The binder, an antibody Fv, covered a mostly helical surface on a four helix bundle protein from the Microgenomates group. The site joined three stretches of the target: one near the N terminus, a central loop with its flanking helices, and the C-terminal end. Together they presented a hydrophobic patch alongside lysine and arginine side chains.

Target sequence: MKGKVRKPEDIRERTFKFALRVIKLCKELPKNEINRVLINQVLRSGTSIGANLEEALGAHTKAEFTNSTNIAKKEARETNYWLRIMAESNSLKMKRRMENLLDEAEEILKILTSSVKKLKNT

Starting design: VH: QVQLQESGPGLVKPSETLSLTCTVSGFSLDDDYWHWVRQAPGKGLEWLGVIIDIYLIVYNTPFTSRLTISVDTSKNQFSLKLSSVTAADTAVYYCARDDEEDSYHWGQGTLVTVSS VL: EIVLTQSPDFQSVTPKEKVTITCRASQSIENLLHWYQQKPDQSPKLLIKHASTLLSGIPSRFSGSGSGTDFTLTINSLEAEDAATYYCQQDLTFYLTFGQGTKLEIK

Computed backbone of the complex, before any changes:
Amino acid sequence: MKGKVRKPEDIRERTFKFALRVIKLCKELPKNEINRVLINQVLRSGTSIGANLEEALGAHTKAEFTNSTNIAKKEARETNYWLRIMAESNSLKMKRRMENLLDEAEEILKILTSSVKKLKNT
Amino acid sequence: QVQLQESGPGLVKPSETLSLTCTVSGFSLDDDYWHWVRQAPGKGLEWLGVIIDIYLIVYNTPFTSRLTISVDTSKNQFSLKLSSVTAADTAVYYCARDDEEDSYHWGQGTLVTVSS
Amino acid sequence: EIVLTQSPDFQSVTPKEKVTITCRASQSIENLLHWYQQKPDQSPKLLIKHASTLLSGIPSRFSGSGSGTDFTLTINSLEAEDAATYYCQQDLTFYLTFGQGTKLEIK
């Protein structure tokens, strides 16, 4: 990925990198029964954000593009929820480590919320 | 009065990067959809890409490796860069606004010639 | 990919005659079809949107019809100023698709 920068602020690239950061976090969490459940939830939702934006590239209509982008927004909202639960359910050290990831998750949600609003107004 | 104005060099050498800017008057780039379209001499119209949002730009498939579209909201401008150009990239380049009522408004166009 | 095929490619027409141009889509695009006029050295000018809605300032001699895959642009009494190339464009997708164009000339 590093040698293929086309546009520095493209949300599809940003959500791909976010998914990799979620995976890294999940590999480093303590492996207990509670974290196993949270990891399962956040891996699914956190990787689905970018996957649905990739689906939007294949859309046959503006309505399908809007729908795939809206699903990405919904997955971003869910990921924010699971990450907040995870942060409150682990050590203070882990919570502080998660601060930048939580900030990025919220910014992704804001961007996708704005894009979906514009798409639906058309 | 609403205006879209394309600007940039009219002559570009093969293998170099074609760079154009569309300056928008009377509308915010935060609204509507903004397109680049080109027309080779004597040929039809070819769509290049669209700005749906500053963070969400969709490109025509053949151009995804060579084309970058970007936005400067402070200047109310959007831009096109096409790398590794050949004579096949000689065309009139248009910017266009796709408004909320599906009415399309076009710039005057600018001819770019790719020649040694 | 949606392909638009126009017919005819060119037509030489006597003033005041009725002109009909067709556009056929490779799949249904509902009524999301637009018609443009382009004169030499000018940008395309939108005439009709959504198959049949005439834009403000466009002469009433222009009309559009059709839905699904088959669309028609009609000029009921051609005037000399109507000599131009006409394009159809679909708007079902964000990737815009244009017909190949129909050139009208005055005899």
């Amino acid at each position: 990925m590093k040698g293929k920068v086309r546009k520095p602020e493209d949300i599809r690239e940003r959500t791909f990198k976010f998914a990799l950061r979620v995976i890294k976090l999940c590999k480093e969490l303590p492996k207990n029964e509670i974290n196993r459940v949270l990891i399962n939830q956040v891996l699914r939702s956190g990787t689905s954000i970018g996957a649905n934006l990739e689906e939007a590239l294949g859309a046959h209509t503006k309505a399908e593009f809007t729908n795939s982008t809206n699903i990405a927004k919904k997955e971003a909202r869910e990921t924010n929820y699971w990450l907040r639960i995870m942060a409150e359910s682990n050590s203070l050290k882990m919570k502080r480590r998660m601060e930048n990831l939580l900030d990025e998750a919220e910014e992704i949600l804001k961007i996708l919320t704005s894009s979906v609003k514009k798409l639906k107004n058309t | 009065q609403v205006q879209l104005q394309e600007s940039g060099p009219g002559l570009v050498k093969p293998s170099e990067t074609l760079s154009l800017t569309c300056t928008v008057s009377g509308f915010s780039l935060d609204d509507d959809y903004w397109h680049w379209v080109r027309q080779a001499p004597g040929k039809g119209l070819e769509w290049l890409g669209v700005i749906i949002d500053i963070y969400l730009i969709v490109y025509n498939t053949p151009f995804t490796s060579r084309l970058t579209i970007s936005v400067d909201t402070s200047k109310n401008q959007f831009s096109l860069k096409l790398s590794s150009v050949t004579a096949a990239d000689t065309a009139v380049y248009y910017c266009a606004r796709d408004d909320e009522e599906d009415s399309y408004h076009w710039g005057q166009g600018t001819l770019v010639t790719v020649s040694s | 990919e949606i392909v638009l095929t126009q017919s005819p490619d060119f037509q030489s027409v006597t003033p005041k005659e009725k002109v009909t141009i067709t556009c056929r889509a490779s799949q249904s695009i509902e009524n999301l079809l637009h018609w443009y006029q382009q004169k030499p050295d000018q940008s395309p000018k939108l005439l009709i949107k959504h198959a049949s809605t005439l834009l403000s300032g466009i002469p009433s001699r222009f009309s559009g019809s059709g839905s699904g895959t088959d669309f028609t642009l009609t000029i009921n009494s051609l005037e000399a100023e109507d000599a131009a190339t006409y394009y159809c464009q679909q708007d079902l997708t964000f990737y815009l698709t244009f017909g190949q164009g129909t050139k009208l000339e005055i005899k």

All structures and binding outcomes here were computed, and none was measured. Binder residues are marked HC (heavy chain) or LC (light chain) and numbered sequentially along each chain.

## Variant 1: HC Asp32Tyr and HC Glu100Ser

HC Asp32, in CDR-H1, hydrogen-bonded to target Lys118 through its backbone, while HC Glu100, in CDR-H3, had no stable contact. The variant was predicted to bind far more tightly, and both mutations were kept. HC Tyr32 retained the backbone bond, and HC Ser100 settled against target Thr122. That contact or the removal of two acidic groups may have helped.

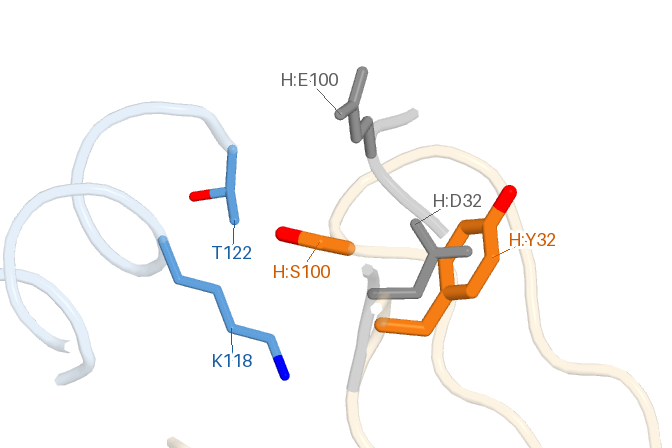
HC Asp32Tyr and HC Glu100Ser near target Lys118 and Thr122, with old side chains gray, new ones orange and target residues blue. Dashes in these pictures mark polar contacts in a single prediction; the text counts only contacts that most of the models share.

## Variant 2: HC Asp31Trp and HC Tyr55Met

HC Asp31 only grazed target Lys118. HC Tyr55, in CDR-H2, lay against target Pro8 and Ile111 and paired backbones with target Ile11. Predicted binding was far weaker than for the best design so far, and the pair was dropped. No reliable pose emerged, so contacts could not explain the loss.

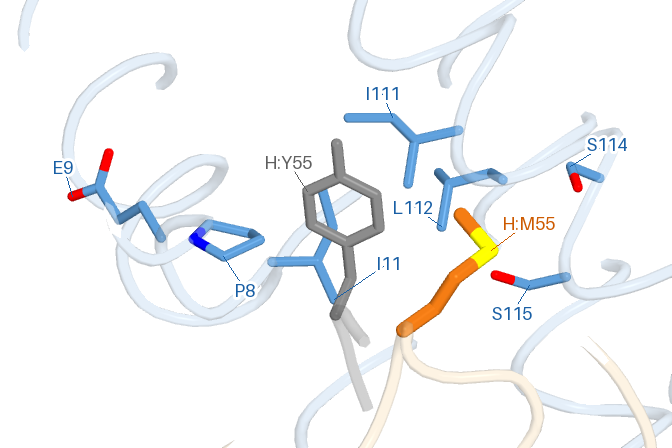
HC Tyr55Met, overlaid on the earlier design's pose, near target Pro8, Ile11 and Ile111.

## Variant 3: HC Glu101Gln and LC Thr93Ser

HC Glu101 had no lasting contact, and LC Thr93, in CDR-L3, brushed target His60, Thr61 and Lys62. This variant was predicted to bind more tightly and became the best design so far. HC Gln101 rested against target Lys62. LC Ser93 still made only light contact, but nearby LC Tyr95 gained a hydrogen bond to the backbone of target Leu57, perhaps because losing a methyl group let the loop adjust.

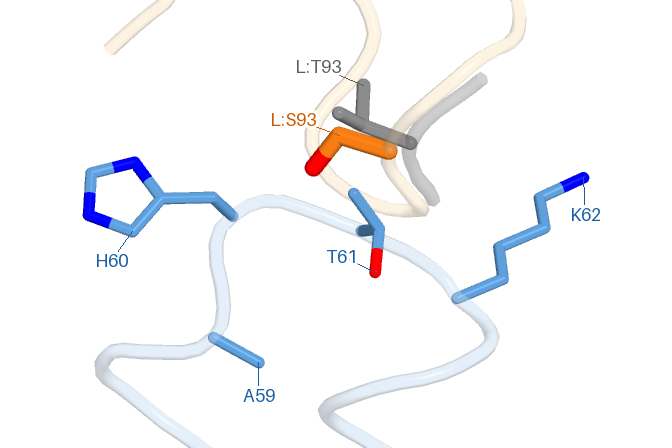
LC Thr93Ser beside target His60, Thr61 and Lys62.

## Variant 4: HC Tyr33Phe and HC Ile57Gln

HC Tyr33 lay against target Lys118, Leu119 and Thr122, and the backbone of HC Ile57 bonded to target Arg12. Predicted binding was essentially unchanged, and neither mutation was kept. These contacts all persisted, suggesting that the ring at HC 33 and the backbone at HC 57 did the work.

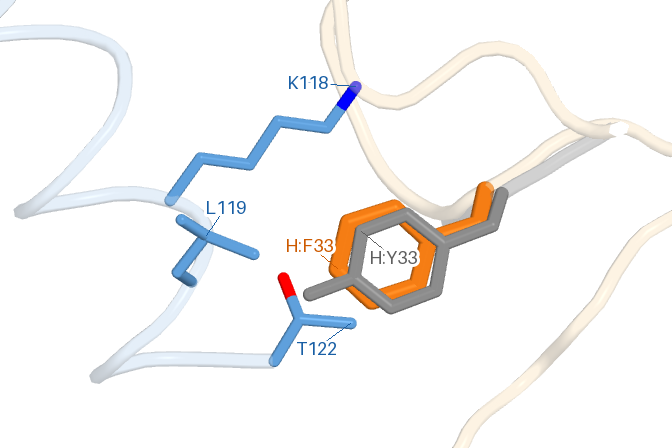
HC Tyr33Phe with target Lys118, Leu119 and Thr122.

## Variant 5: HC Leu29Trp and LC Tyr95Trp

HC Leu29 scarcely reached target Lys118, while LC Tyr95 hydrogen-bonded to the backbone of target Leu57. The variant was predicted to bind more weakly and was set aside. LC Trp95 contacted target Leu57 and Phe65 without that bond, possibly a poor substitute for the tyrosine hydroxyl. CDR-H1 also changed: a backbone bond to target Lys118 passed from HC Asp30 to HC Trp29, and HC Tyr33 gained a hydrogen bond to target Thr122.

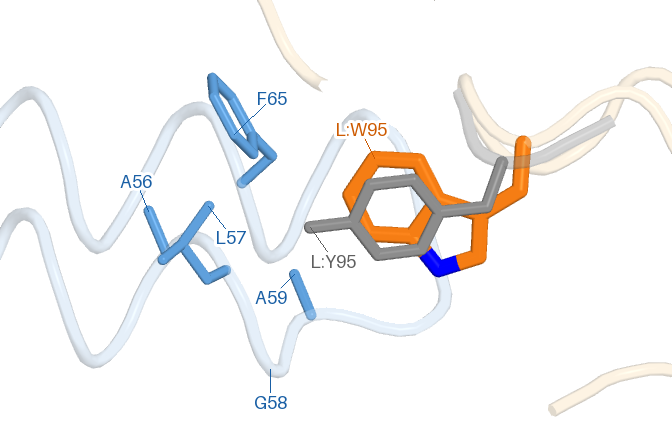
LC Tyr95Trp near target Leu57 and Phe65.

## Variant 6: HC Tyr32Asp and HC Ser100Glu

HC Tyr32 held target Lys118 through its backbone, and HC Ser100 both touched and hydrogen-bonded to target Thr122. With the starting residues restored, the design was predicted to bind far more weakly, so tyrosine and serine stayed. HC Asp32 kept the backbone bond, but HC Glu100 lost contact, and a new bond from HC Tyr33 to target Thr122 apparently could not compensate. This supported variant 1 without separating its mutations.

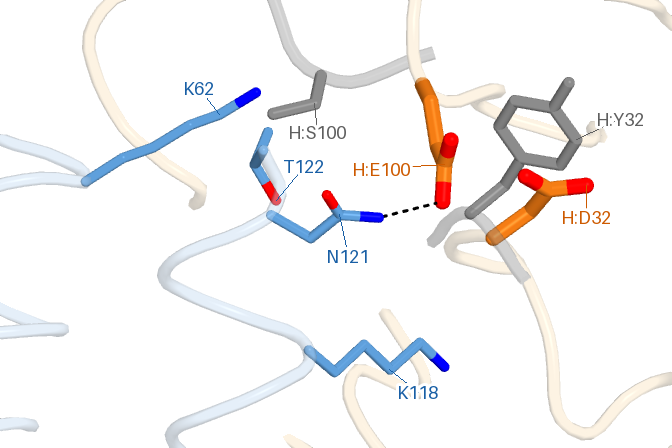
HC Tyr32Asp and HC Ser100Glu with target Lys62, Lys118 and Thr122.

## Variant 7: HC Asp30Ser and LC Ser93Thr

The backbone of HC Asp30 bonded to target Lys118, and LC Ser93 skimmed target His60, Thr61 and Lys62. Weaker binding was predicted, and the pair was discarded. Both positions kept their contacts, but the binder shifted and LC Tyr95 lost its bond to target Leu57. This mirrored variant 3, suggesting that serine at LC 93 helped position that bond.

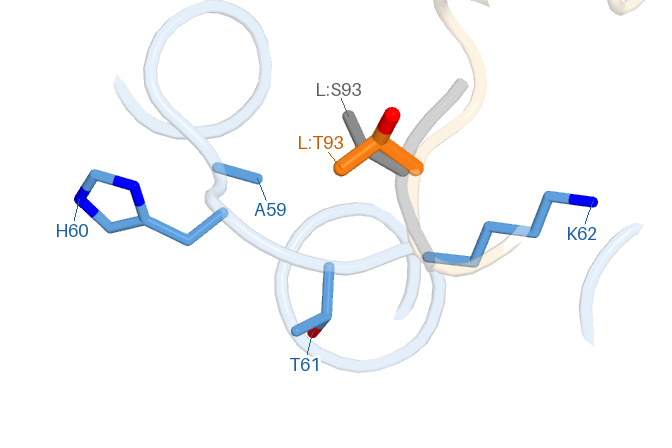
LC Ser93Thr beside target His60, Thr61 and Lys62.

## Variant 8: HC Asp53Met and LC Gln27Tyr

HC Asp53 hydrogen-bonded to target Ser115, whereas LC Gln27, in CDR-L1, had no consistent contact. The variant was predicted to bind far more weakly and was not kept. It could not be placed confidently on the target. Losing the aspartate's polar contact was a plausible but unconfirmed cause.

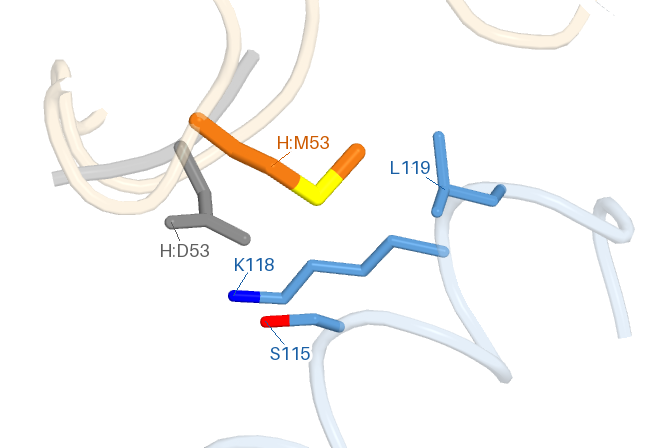
HC Asp53Met near target Ser115, Lys118 and Leu119.

## Variant 9: HC Tyr55Asn and LC Leu32Lys

HC Tyr55 contacted target Pro8 and Ile111 and paired backbones with target Ile11; LC Leu32 had no stable contact. Tighter binding was predicted, and both mutations were carried forward. HC Asn55 kept the contacts with target Ile11 and Ile111 and added a hydrogen bond to the backbone of target Glu9, where a short amide may have fitted better than a ring. HC Asp53 now pressed against target Ser115 and Lys118, and LC Ser93 against target Thr61, although HC Asp98 lost a salt bridge to target Lys62. LC Lys32 formed no lasting contact but could have acted indirectly.

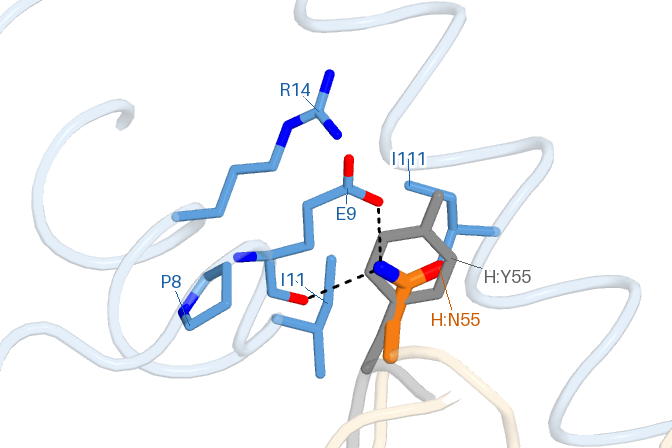
HC Tyr55Asn with target Pro8, Glu9, Ile11 and Ile111.

## Variant 10: HC Asp30Thr and HC Tyr33Ala

HC Asp30 made its backbone bond to target Lys118, and HC Tyr33 leaned on target Lys118 and Thr122. The variant was predicted to bind far more weakly and was dropped. HC Thr30 preserved the bond, but HC Ala33 hardly reached the lysine, and HC Ser100 no longer nestled against target Thr122. Removing the ring probably left this edge poorly filled.

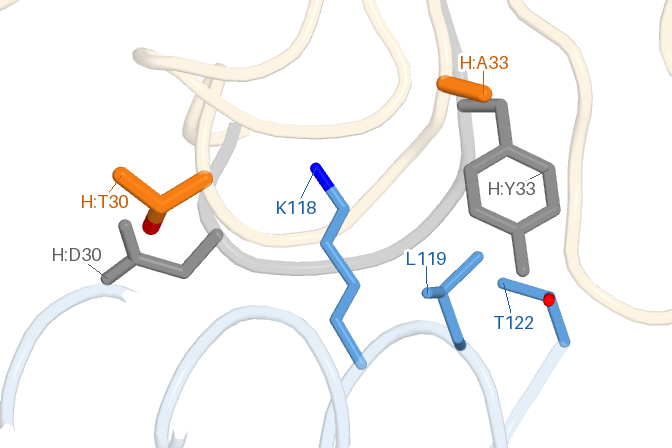
HC Tyr33Ala and HC Asp30Thr near target Lys118, Leu119 and Thr122.

## Variant 11: HC Ile57Glu and LC Phe94Trp

HC Ile57 bonded through its backbone to target Arg12, and LC Phe94 sat against target Lys62, Phe65 and Leu119. Predicted binding fell sharply, and neither mutation was retained. HC Glu57 lost contact despite having the opposite charge to arginine. LC Trp94 kept the same partners, while HC Asp53 fitted less closely against target Ser115. The lost bond, the bulkier ring or both may have been responsible.

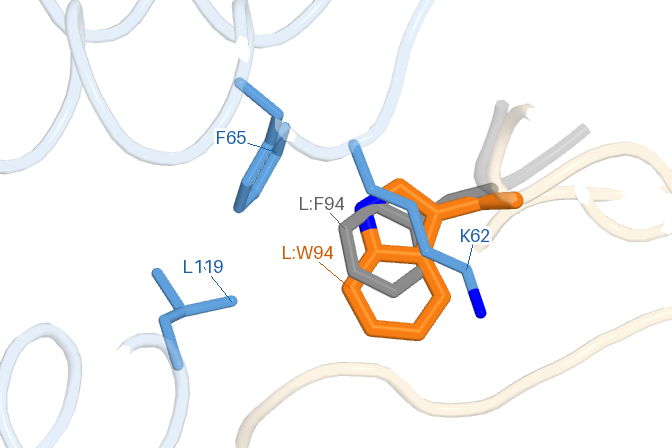
LC Phe94Trp with target Lys62, Phe65 and Leu119.

## Variant 12: HC Ser100Gly and HC Tyr104Trp

HC Ser100 touched target Thr122 and hydrogen-bonded to its backbone, while HC Tyr104 grazed target Lys62. The variant was predicted to bind about as tightly as the best design so far, which stayed in place. HC Gly100 only brushed target Thr122, HC Trp104 had no stable contact, and LC Asp91 gained close contact with target Lys62. The serine's bond therefore seemed dispensable here.

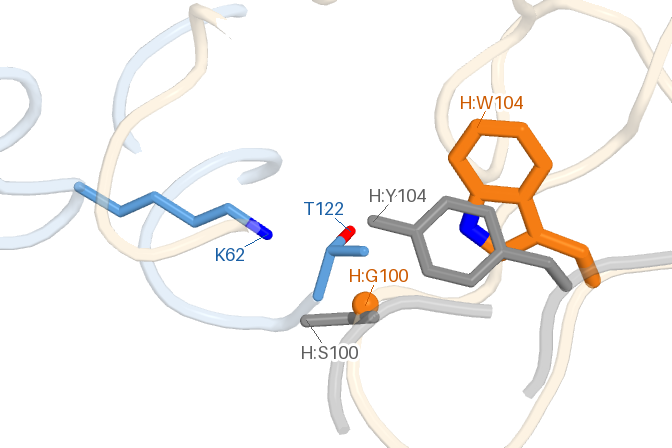
HC Ser100Gly and HC Tyr104Trp with target Lys62 and Thr122.

## Variant 13: HC Asp30Ala and LC Phe94Ser

HC Asp30 supplied a backbone bond to target Lys118, and LC Phe94 covered target Lys62, Phe65 and Leu119. Far weaker binding was predicted, and the pair was rejected. There was no dependable pose to inspect. Loss of the hydrophobic ring seemed the likelier cause, since other replacements at HC 30 had preserved its bond.

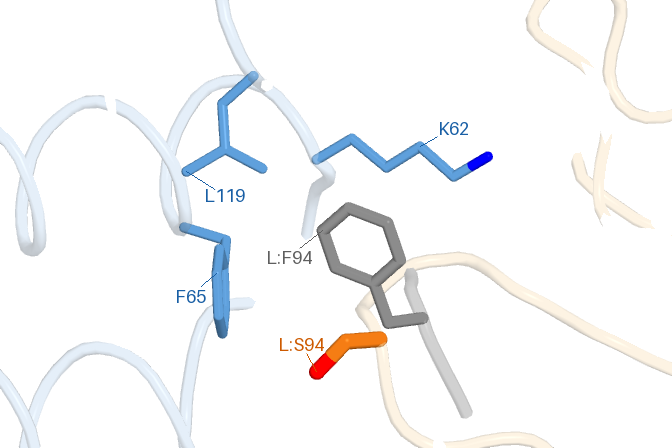
LC Phe94Ser near target Lys62, Phe65 and Leu119.

## Variant 14: HC Tyr32Glu and LC Asp91Gln

HC Tyr32 bonded through its backbone to target Lys118, and LC Asp91 formed a salt bridge with target Lys62. The variant was predicted to bind far more weakly and was discarded. HC Glu32 kept the bond, but neutral LC Gln91 merely rested against target Lys62. HC Asp53 loosened from target Lys118, and HC Asn55 lost its bond to target Glu9. These losses apparently outweighed gains elsewhere, including a salt bridge from HC Asp102 to target Lys62.

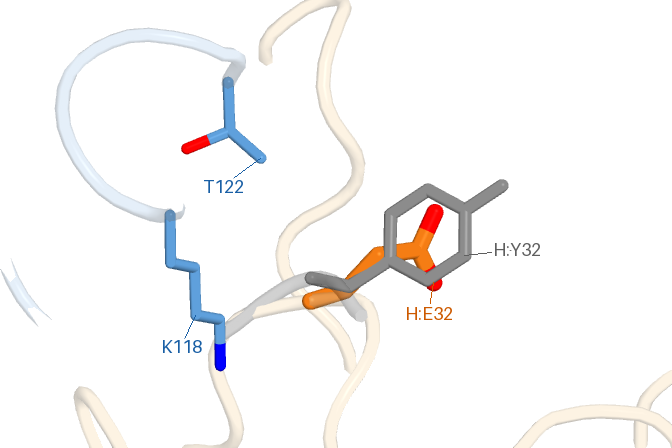
HC Tyr32Glu beside target Lys118 and Thr122.

## The final design

Variant 9 was the best overall and was predicted to bind far more tightly than the start, with a confidently modelled interface. It carried Asp32Tyr, Tyr55Asn, Glu100Ser and Glu101Gln in the HC, and Leu32Lys and Thr93Ser in the LC.

Final design: VH: QVQLQESGPGLVKPSETLSLTCTVSGFSLDDYYWHWVRQAPGKGLEWLGVIIDINLIVYNTPFTSRLTISVDTSKNQFSLKLSSVTAADTAVYYCARDDSQDSYHWGQGTLVTVSS VL: EIVLTQSPDFQSVTPKEKVTITCRASQSIENKLHWYQQKPDQSPKLLIKHASTLLSGIPSRFSGSGSGTDFTLTINSLEAEDAATYYCQQDLSFYLTFGQGTKLEIK

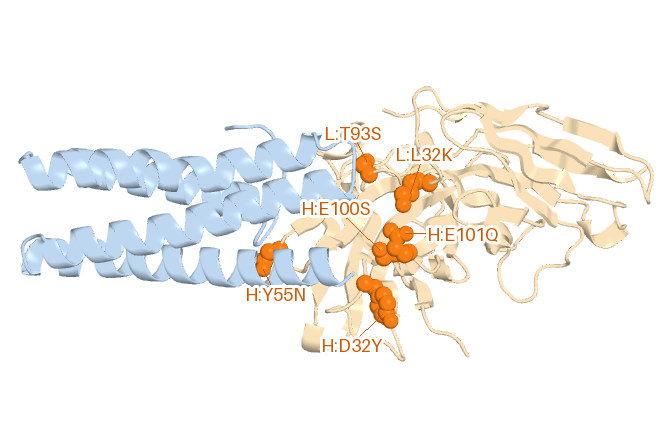
The final complex, with the target pale blue, the binder pale orange and side chains that differ from the start as orange spheres.

## What the predictions favored

Because mutations came in pairs, preferences at single positions remained inferences. The predictions favored hydrophobic cover for target Phe65 and Leu119, supplied by LC Phe94 and the unvaried HC Ile52, Leu56 and Val58. They also favored an aromatic ring at HC 33 against target Lys118 and Thr122.

Around this core, they favored polar partners: HC Asp53 for target Ser115, HC Asn55 for the backbone of target Glu9, LC Asp91 for target Lys62, and LC Tyr95, accompanied by LC Ser93, for the backbone of target Leu57. Tyrosine at HC 32, a small residue at HC 100 and glutamine at HC 101 also featured in the better designs.

Changes to avoid, by these predictions, included stripping the rings from HC 33 or LC 94 and placing tryptophan at LC 94 or 95. Despite the site's lysines and arginine, every variant that introduced an acidic side chain at HC 32, 57 or 100 was predicted to bind far more weakly.